The target was 5-formyltetrahydrofolate cyclo-ligase from Microbulbifer.

Target sequence: MYSGDRHLEPYGSRRRLQPHTRGSHFFPAFPLSMSENKTQLRRRMRAGRRELSAYQQRLHGRAAITLLSRVPQMKRARHIGIYWPMDGELDIRQLLQRYPGKDFYLPVLPVEPHPHLGFKRWGGEPLPFRNRFHIPEPVRSPSRSAHLLDLVLVPLVSFTPSGSRLGMGAGFYDRTFEHKQLLPGTGPQLIGAAHQLQCVRQLPTDNWDIPLDMVVTEKRIYRCN

Starting minibinder sequence: MSIEEREENEHYVLYLVTKVLKELMKQGLSLEDAVKEFESQLEDEEIVEKYVEYIKKVYGKEISKELLKEFAEKILKKIQ

The predicted pose of the binder on its target:
Amino acid sequence: MYSGDRHLEPYGSRRRLQPHTRGSHFFPAFPLSMSENKTQLRRRMRAGRRELSAYQQRLHGRAAITLLSRVPQMKRARHIGIYWPMDGELDIRQLLQRYPGKDFYLPVLPVEPHPHLGFKRWGGEPLPFRNRFHIPEPVRSPSRSAHLLDLVLVPLVSFTPSGSRLGMGAGFYDRTFEHKQLLPGTGPQLIGAAHQLQCVRQLPTDNWDIPLDMVVTEKRIYRCN
Amino acid sequence: MSIEEREENEHYVLYLVTKVLKELMKQGLSLEDAVKEFESQLEDEEIVEKYVEYIKKVYGKEISKELLKEFAEKILKKIQ
Repeated sequence: MYSGDRHLEPYGSRRRLQPHTRGSHFFPAFPLSMSENKTQLRRRMRAGRRELSAYQQRLHGRAAITLLSRVPQMKRARHIGIYWPMDGELDIRQLLQRYPGKDFYLPVLPVEPHPHLGFKRWGGEPLPFRNRFHIPEPVRSPSRSAHLLDLVLVPLVSFTPSGSRLGMGAGFYDRTFEHKQLLPGTGPQLIGAAHQLQCVRQLPTDNWDIPLDMVVTEKRIYRCN
Repeated sequence: MSIEEREENEHYVLYLVTKVLKELMKQGLSLEDAVKEFESQLEDEEIVEKYVEYIKKVYGKEISKELLKEFAEKILKKIQ
């Protein structure tokens, strides 16, 4: 999985221990007993995904694609980053059949010293090569730089309706689109893709998490700030 | 240079600007002061040359000092 977990990155400690001065904001937070850390949340969400039947997985994928078809950004996009679904992630690969006139790209792990995901075209052909995370990657197809994609579907472990997300911990998407923290309108639209069961009311925030523009599930589209 | 090649080079400069500003802010500067500090750095030819070499080393791209400064100045104005 290429979605990363950023809670161990240098960004993550700044705001939680240093309330702004006289903001008059309430600080005791309810509910203080919920101390589920990111690792525990990842385990719970992956367990919930594994309980979905193959039939439910197919229905969720189709429903999410139907909702995506109503999004103007999806209609206009020509170069779309997707992901290979792993471990019960929402399967959006039927987008290729739905949109034969669009180009789809799968992420490829960075090659040092370049810190960002590459993207290579995928037309549905078999992918025998698997990277060190056992994720299939195209090898010989044309590359496209991540910032030249029109939109990118981002896998996630959990999300809030406002667009906060939890990934798998490697940080690849956050590093690749990190500039959006300063200039959110640059590069592709970022759309999180998830099952509805992955929605939570709140997540530990990291000041340096990339913003998502939307999240799509089998039930709805969340338009994020 | 093609339109696509120009856009790609501008994006590598955007990554550089992002890294520099975040580092300056870690040192205690506000975003506004970090932008002013980086603008000052762009007037120093030795510093700009180090940034050209960074882009070459990290991204494998050759970019002139003039083009780096042009893109960086454009990006900094958008941030403001």

All structures and changes in binding described here were computed predictions, and none was measured.

The first variant, K78R, was predicted to leave affinity about unchanged. In binder helix 4, lysine had only grazed target L183, whereas arginine rested against it. Elsewhere, binder E4 lost its salt bridge to target R144, which may have offset the closer contact. The starting design remained the baseline.

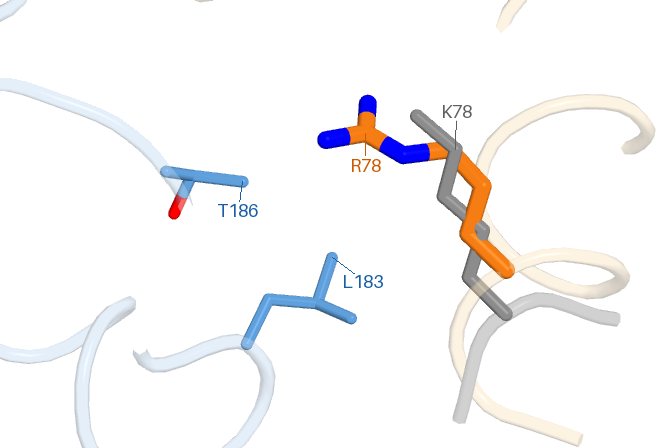
K78R beside target L183 and T186, with the old side chain in gray, the new one in orange and target residues in blue. Throughout, dashed lines are the polar contacts of just the one model drawn; a bond that most other predictions lack is treated as absent in the text.

L68T was predicted to stabilize the complex. Neither side chain at this helix 4 position had a lasting contact with the target, so the effect was probably indirect. The binder shifted, bringing its H11 against target H179 and its M25 against target W208. It gave up the E4 salt bridge to target R144, the Y15 hydrogen bond to the target T176 backbone and the L21 contact with target L182. These exchanges did not clearly explain the gain. L68T entered the baseline.

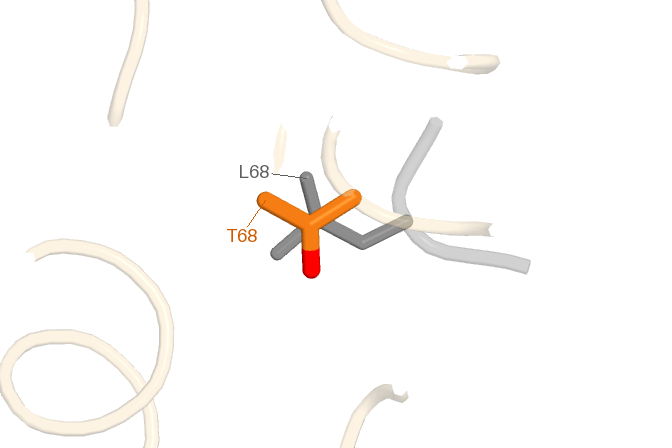
L68T, with no target residue near enough to be drawn.

V58S, in helix 3, was expected to reduce affinity sharply. Valine had lain against target P115 while its backbone hydrogen-bonded to that of target H114. With serine, the binder could not be placed reliably, leaving no new contacts to interpret. Loss of a nonpolar partner for the proline ring was one possible cause. The baseline kept V58.

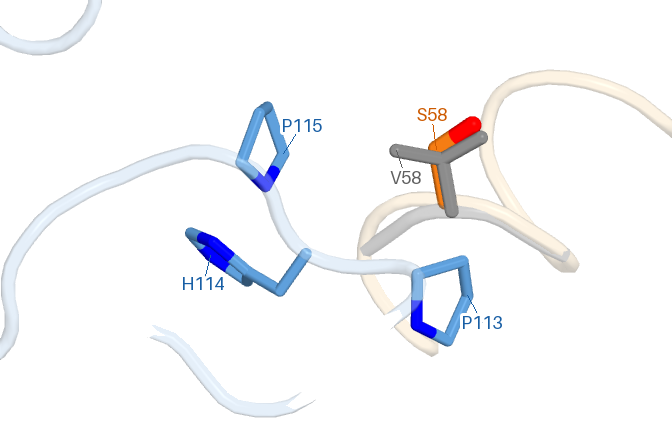
V58S laid onto the earlier design's pose, near target P113, H114 and P115.

H11G, in helix 1, was expected to enhance affinity. Histidine had packed against target H147 and H179, while glycine only brushed H147. The pose shifted, and binder E8 gained a hydrogen bond to target S145, a backbone hydrogen bond to H147 and packing against L148. Binder K22 and M25 lost contact with target W208. Removing the bulky ring may have let the early part of helix 1 settle against the target. H11G was carried forward with L68T.

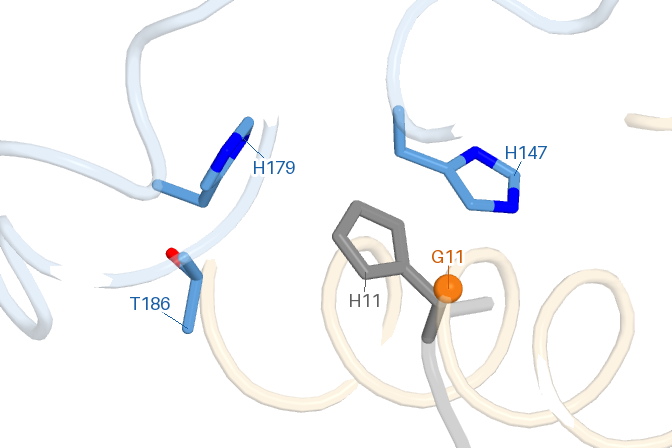
H11G with target H147, H179 and T186.

With K22R, the predicted stability of the complex hardly moved. Both side chains formed a salt bridge from helix 1 to target E178, but arginine exchanged lysine's hydrogen bond to target Q181 for packing against W208. Keeping the positive charge may have mattered more than either secondary contact. The replacement was not adopted.

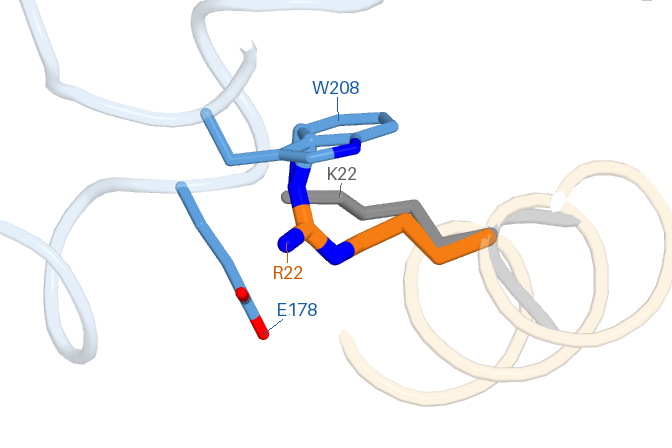
K22R near target E178 and W208, with the old binder laid onto the new pose.

V58S, tried again on the baseline that now carried G11, was predicted to destabilize the complex. Here valine had made only light contact with target P113, H114 and P115. Both S58 and its binder neighbor Y59 gained backbone hydrogen bonds to target H114, so the contacts alone did not account for the decline. The two serine variants together suggested that this proline-rich loop preferred a nonpolar neighbor. Valine stayed.

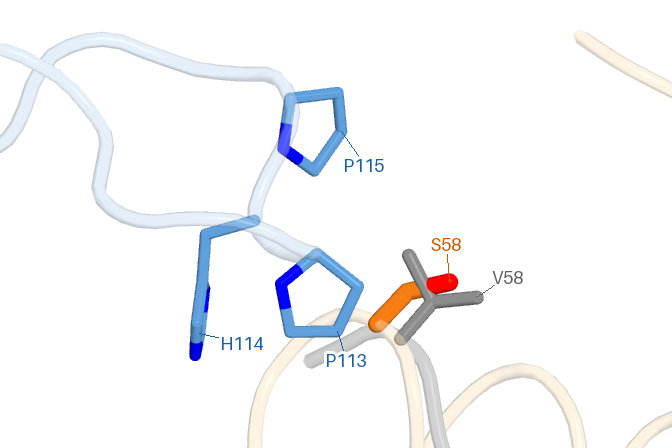
V58S beside the target loop residues P113, H114 and P115.

Y15H had no appreciable effect on expected affinity. Like tyrosine, histidine reached from helix 1 to lie against target H116, H147 and H179 and hydrogen-bonded to H147. Either polar aromatic ring appeared to suit this cluster of histidines. The baseline retained Y15.

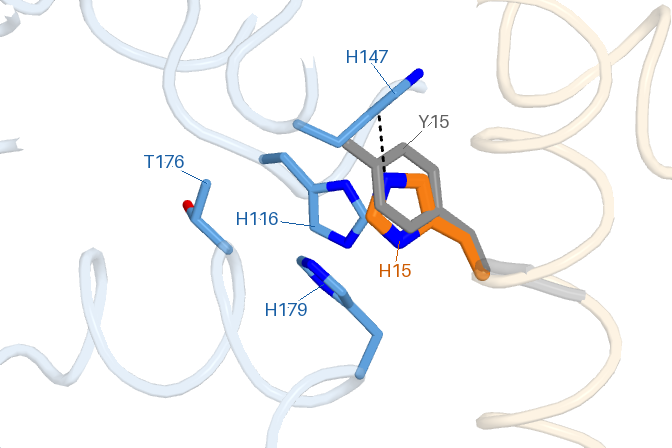
Y15H among target H116, H147, T176 and H179, with the old binder laid onto the new pose.

The helix 4 replacement I79L was predicted neither to stabilize nor to destabilize the complex. Isoleucine had contacted target L183, and leucine reached L182 as well. Binder K22 also gained contact with target W208, but binder T18 and K78 lost their packing on target L182 and L183, respectively. The packing seemed to have been redistributed without net benefit, and I79 was kept.

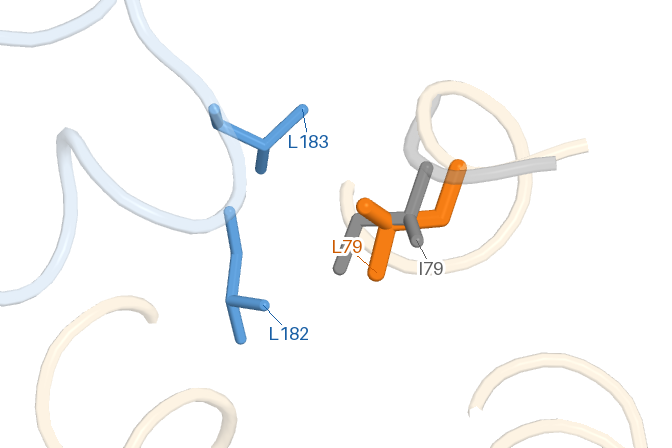
I79L next to target L182 and L183.

T18S was predicted to destabilize the complex severely. From helix 1, threonine had nestled against target E178, H179 and L182, whereas serine held only H179. Binder L14 picked up a contact with target L183 as binder K78 lost one. Serine retains the hydroxyl but lacks threonine's methyl group, which suggested that the methyl filled an important space at the interface. The variant was set aside.

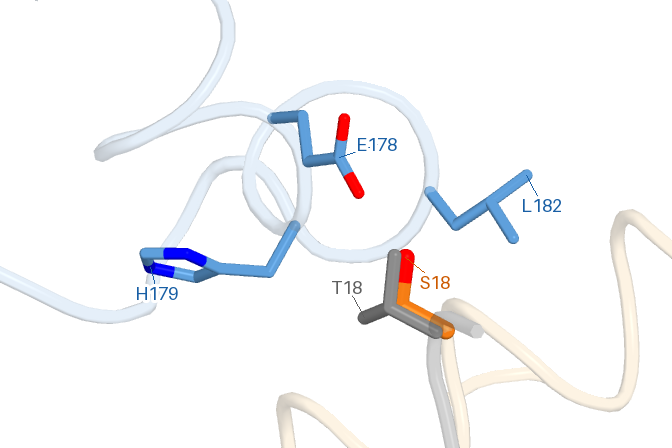
T18S facing target E178, H179 and L182.

Expected affinity stayed about level with E4M. Near the start of helix 1, both glutamate and methionine merely skimmed target R144 and L148. The original salt bridge was already absent from the baseline, which probably explained why removing the charge cost little. E4 remained.

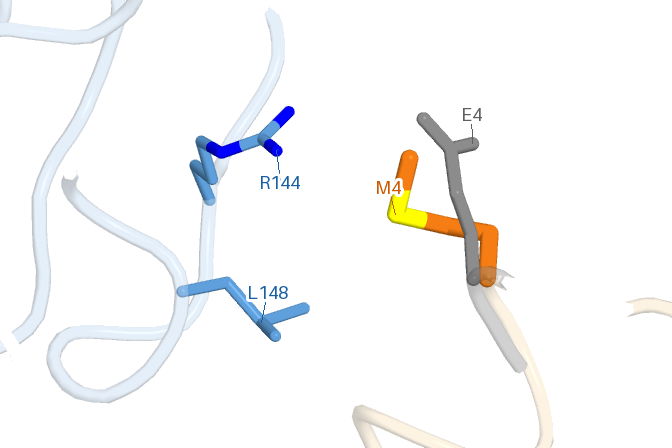
E4M near target R144 and L148.

L14S was expected to reduce affinity greatly. This helix 1 leucine had rested on target H179 and T186, while serine made only glancing contact with H179 and L183. Binder I75 gained packing on target L183, but binder T18 lost its contact with target L182, as did binder K78 with target L183. The small polar side chain probably failed to fill leucine's space and unsettled its neighbors. The baseline was unchanged.

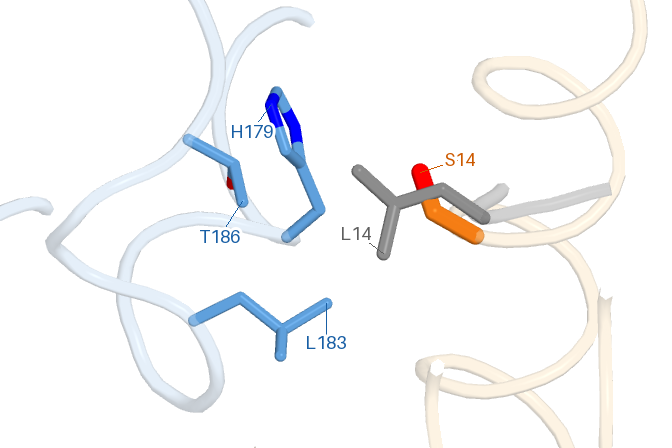
L14S with target H179, L183 and T186.

For M25W, predicted affinity was much the same as the baseline's. Methionine in helix 1 had lightly touched target L182, and tryptophan made similarly faint contact with N207. Binder K22 traded its hydrogen bond to target Q181 for packing on W208. The larger ring apparently found no snug site, and it was not carried forward.

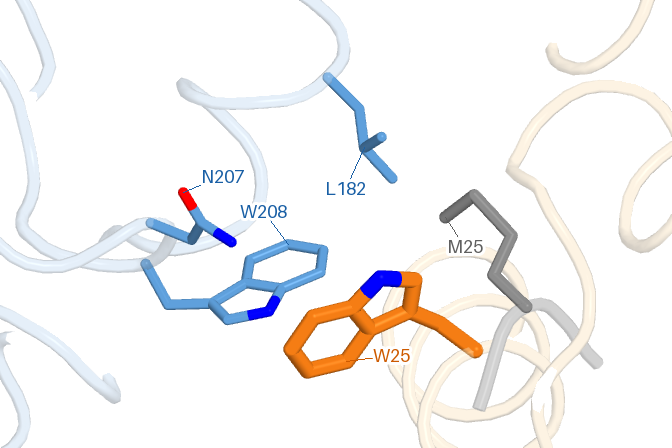
M25W near target L182, N207 and W208.

The Y12H variant was predicted to destabilize the complex. Tyrosine in helix 1 had hydrogen-bonded to target S145 and leaned on H147, whereas histidine only grazed these residues and H114. The shorter side chain probably lacked the necessary reach. A new backbone hydrogen bond from binder E7 to target H147 and packing of binder K22 on target W208 did not make up the difference. Y12 was retained.

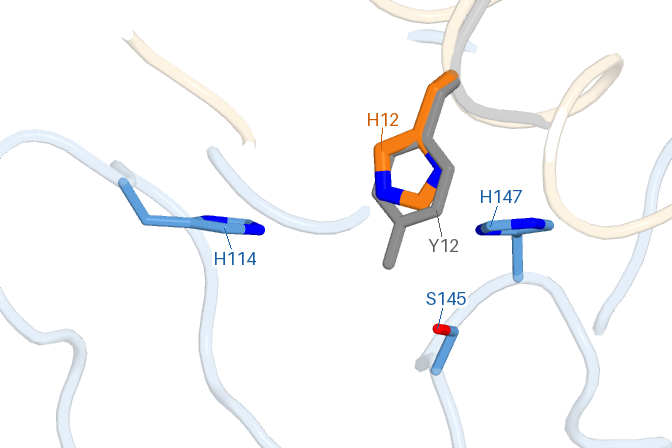
Y12H beside target H114, S145 and H147.

L14F was predicted to destabilize the complex markedly. Leucine had fitted against target H179 and T186, but with phenylalanine no dependable binding pose emerged. Taken with L14S, this suggested that the site was sensitive to size and shape, accepting neither a small polar group nor a larger rigid ring. Leucine stayed in the baseline.

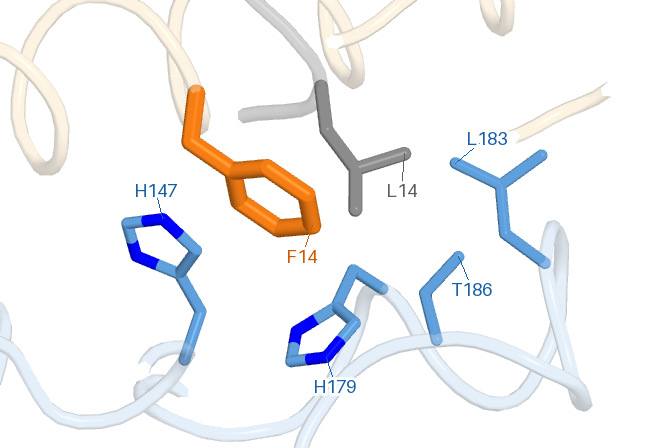
L14F with target H147, H179, L183 and T186.

The paired helix 1 replacements E7L/K19D were expected to enhance affinity. L7, like the glutamate before it, only brushed target H147 and L148. K19 had had no persistent target contact, and D19 placed a negative charge near target E178, normally an unfavorable arrangement. Binder L31, in helix 2, gained packing on target L182, while binder K22 lost its hydrogen bond to target Q181. The new leucine contact may have helped, but contacts at the replaced positions did not explain the gain, and neither replacement could be credited alone. Both joined the baseline.

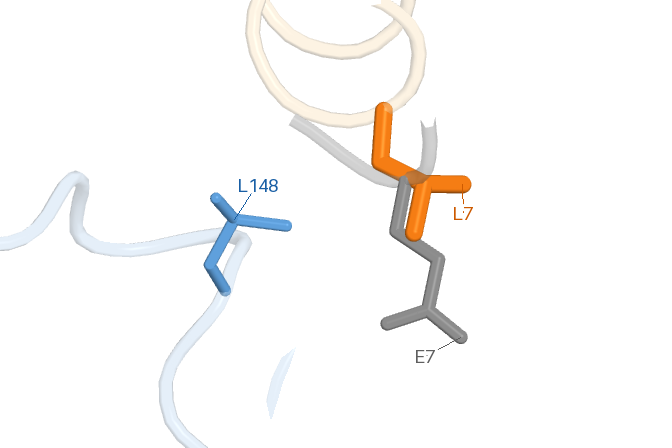
E7L near target L148.

Y12F/M25H was expected to reduce affinity. Phenylalanine preserved the packing on target H147 but, lacking a hydroxyl, lost the hydrogen bond to S145. Binder M25 had had no steady partner, whereas in the shifted pose the binder's new H25 hydrogen-bonded to the backbone of the target's own H25 and lay against that residue and target F26. The missing S145 bond echoed Y12H and was a plausible cause, although the two replacements were not separated. Neither was kept.

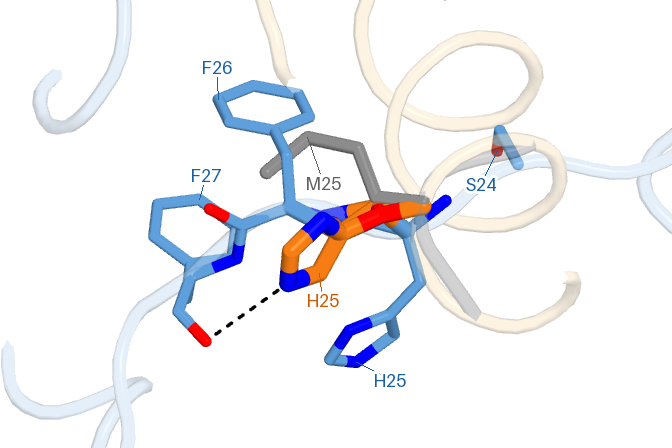
Binder M25H near target S24, H25, F26 and F27, with the old binder laid onto the new pose.

D19V/K78F was predicted to destabilize the complex. Valine removed the like charge near target E178 and scarcely touched that residue. Phenylalanine made only marginal contact with target L183, where lysine had packed. Binder L31 also lost contact with target L182, and binder Y59 with target H116. The lost packing may have outweighed any relief of repulsion, but the responsible replacement could not be identified. The variant was dropped.

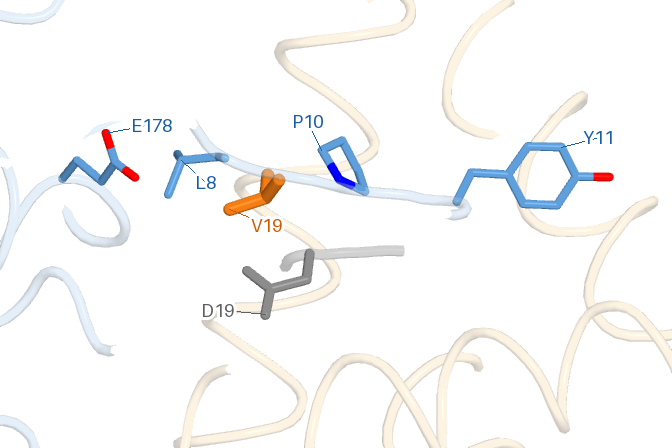
D19V with target L8, P10, Y11 and E178.

The best design overall carried E7L/H11G/K19D/L68T. Together, these replacements were expected to enhance affinity greatly over the starting design, and the interface was modelled with confidence.

Final minibinder sequence: MSIEERLENEGYVLYLVTDVLKELMKQGLSLEDAVKEFESQLEDEEIVEKYVEYIKKVYGKEISKELTKEFAEKILKKIQ

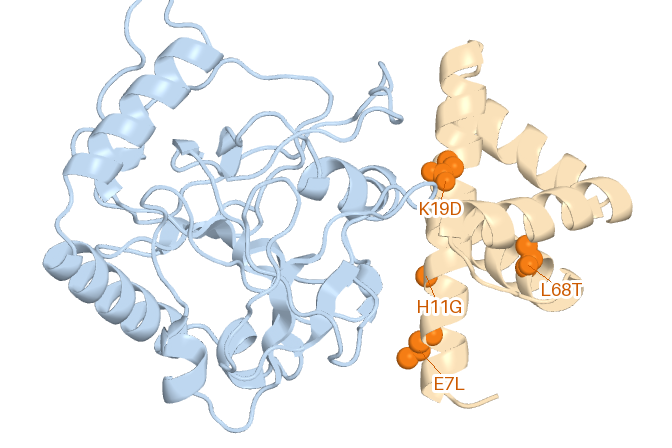
The whole final complex, with the target in pale blue, the binder in pale orange and side chains that differ from the start as orange spheres.

The predictions favored a binder whose helix 1 carried most of the interface with closely fitted side chains. The clearest preferences were a medium-sized aliphatic residue, leucine, at binder position 14 against target H179 and T186, and threonine with its methyl group at 18 against target E178, H179 and L182. Position 12 appeared to need tyrosine's reach and hydroxyl for target S145, while position 15 accepted tyrosine or histidine among the target histidines. Glycine was favored over histidine at 11, possibly because it let binder E8 engage target S145, H147 and L148. Either lysine or arginine at 22 paired with target E178.

Outside helix 1, the favored design held V58 and Y59 against the target loop from H114 to H116, and L31, K78 and I79 against the nonpolar patch of target L182 and L183. Leucine served equally well at binder position 79, and threonine was preferred to leucine at 68 despite having no steady target contact. The predictions argued against serine at binder positions 14, 18 or 58, phenylalanine at 14, histidine at 12, and the pairs Y12F/M25H and D19V/K78F. They offered no reward for methionine at 4 or tryptophan at 25, where these hydrophobic side chains only skimmed the target.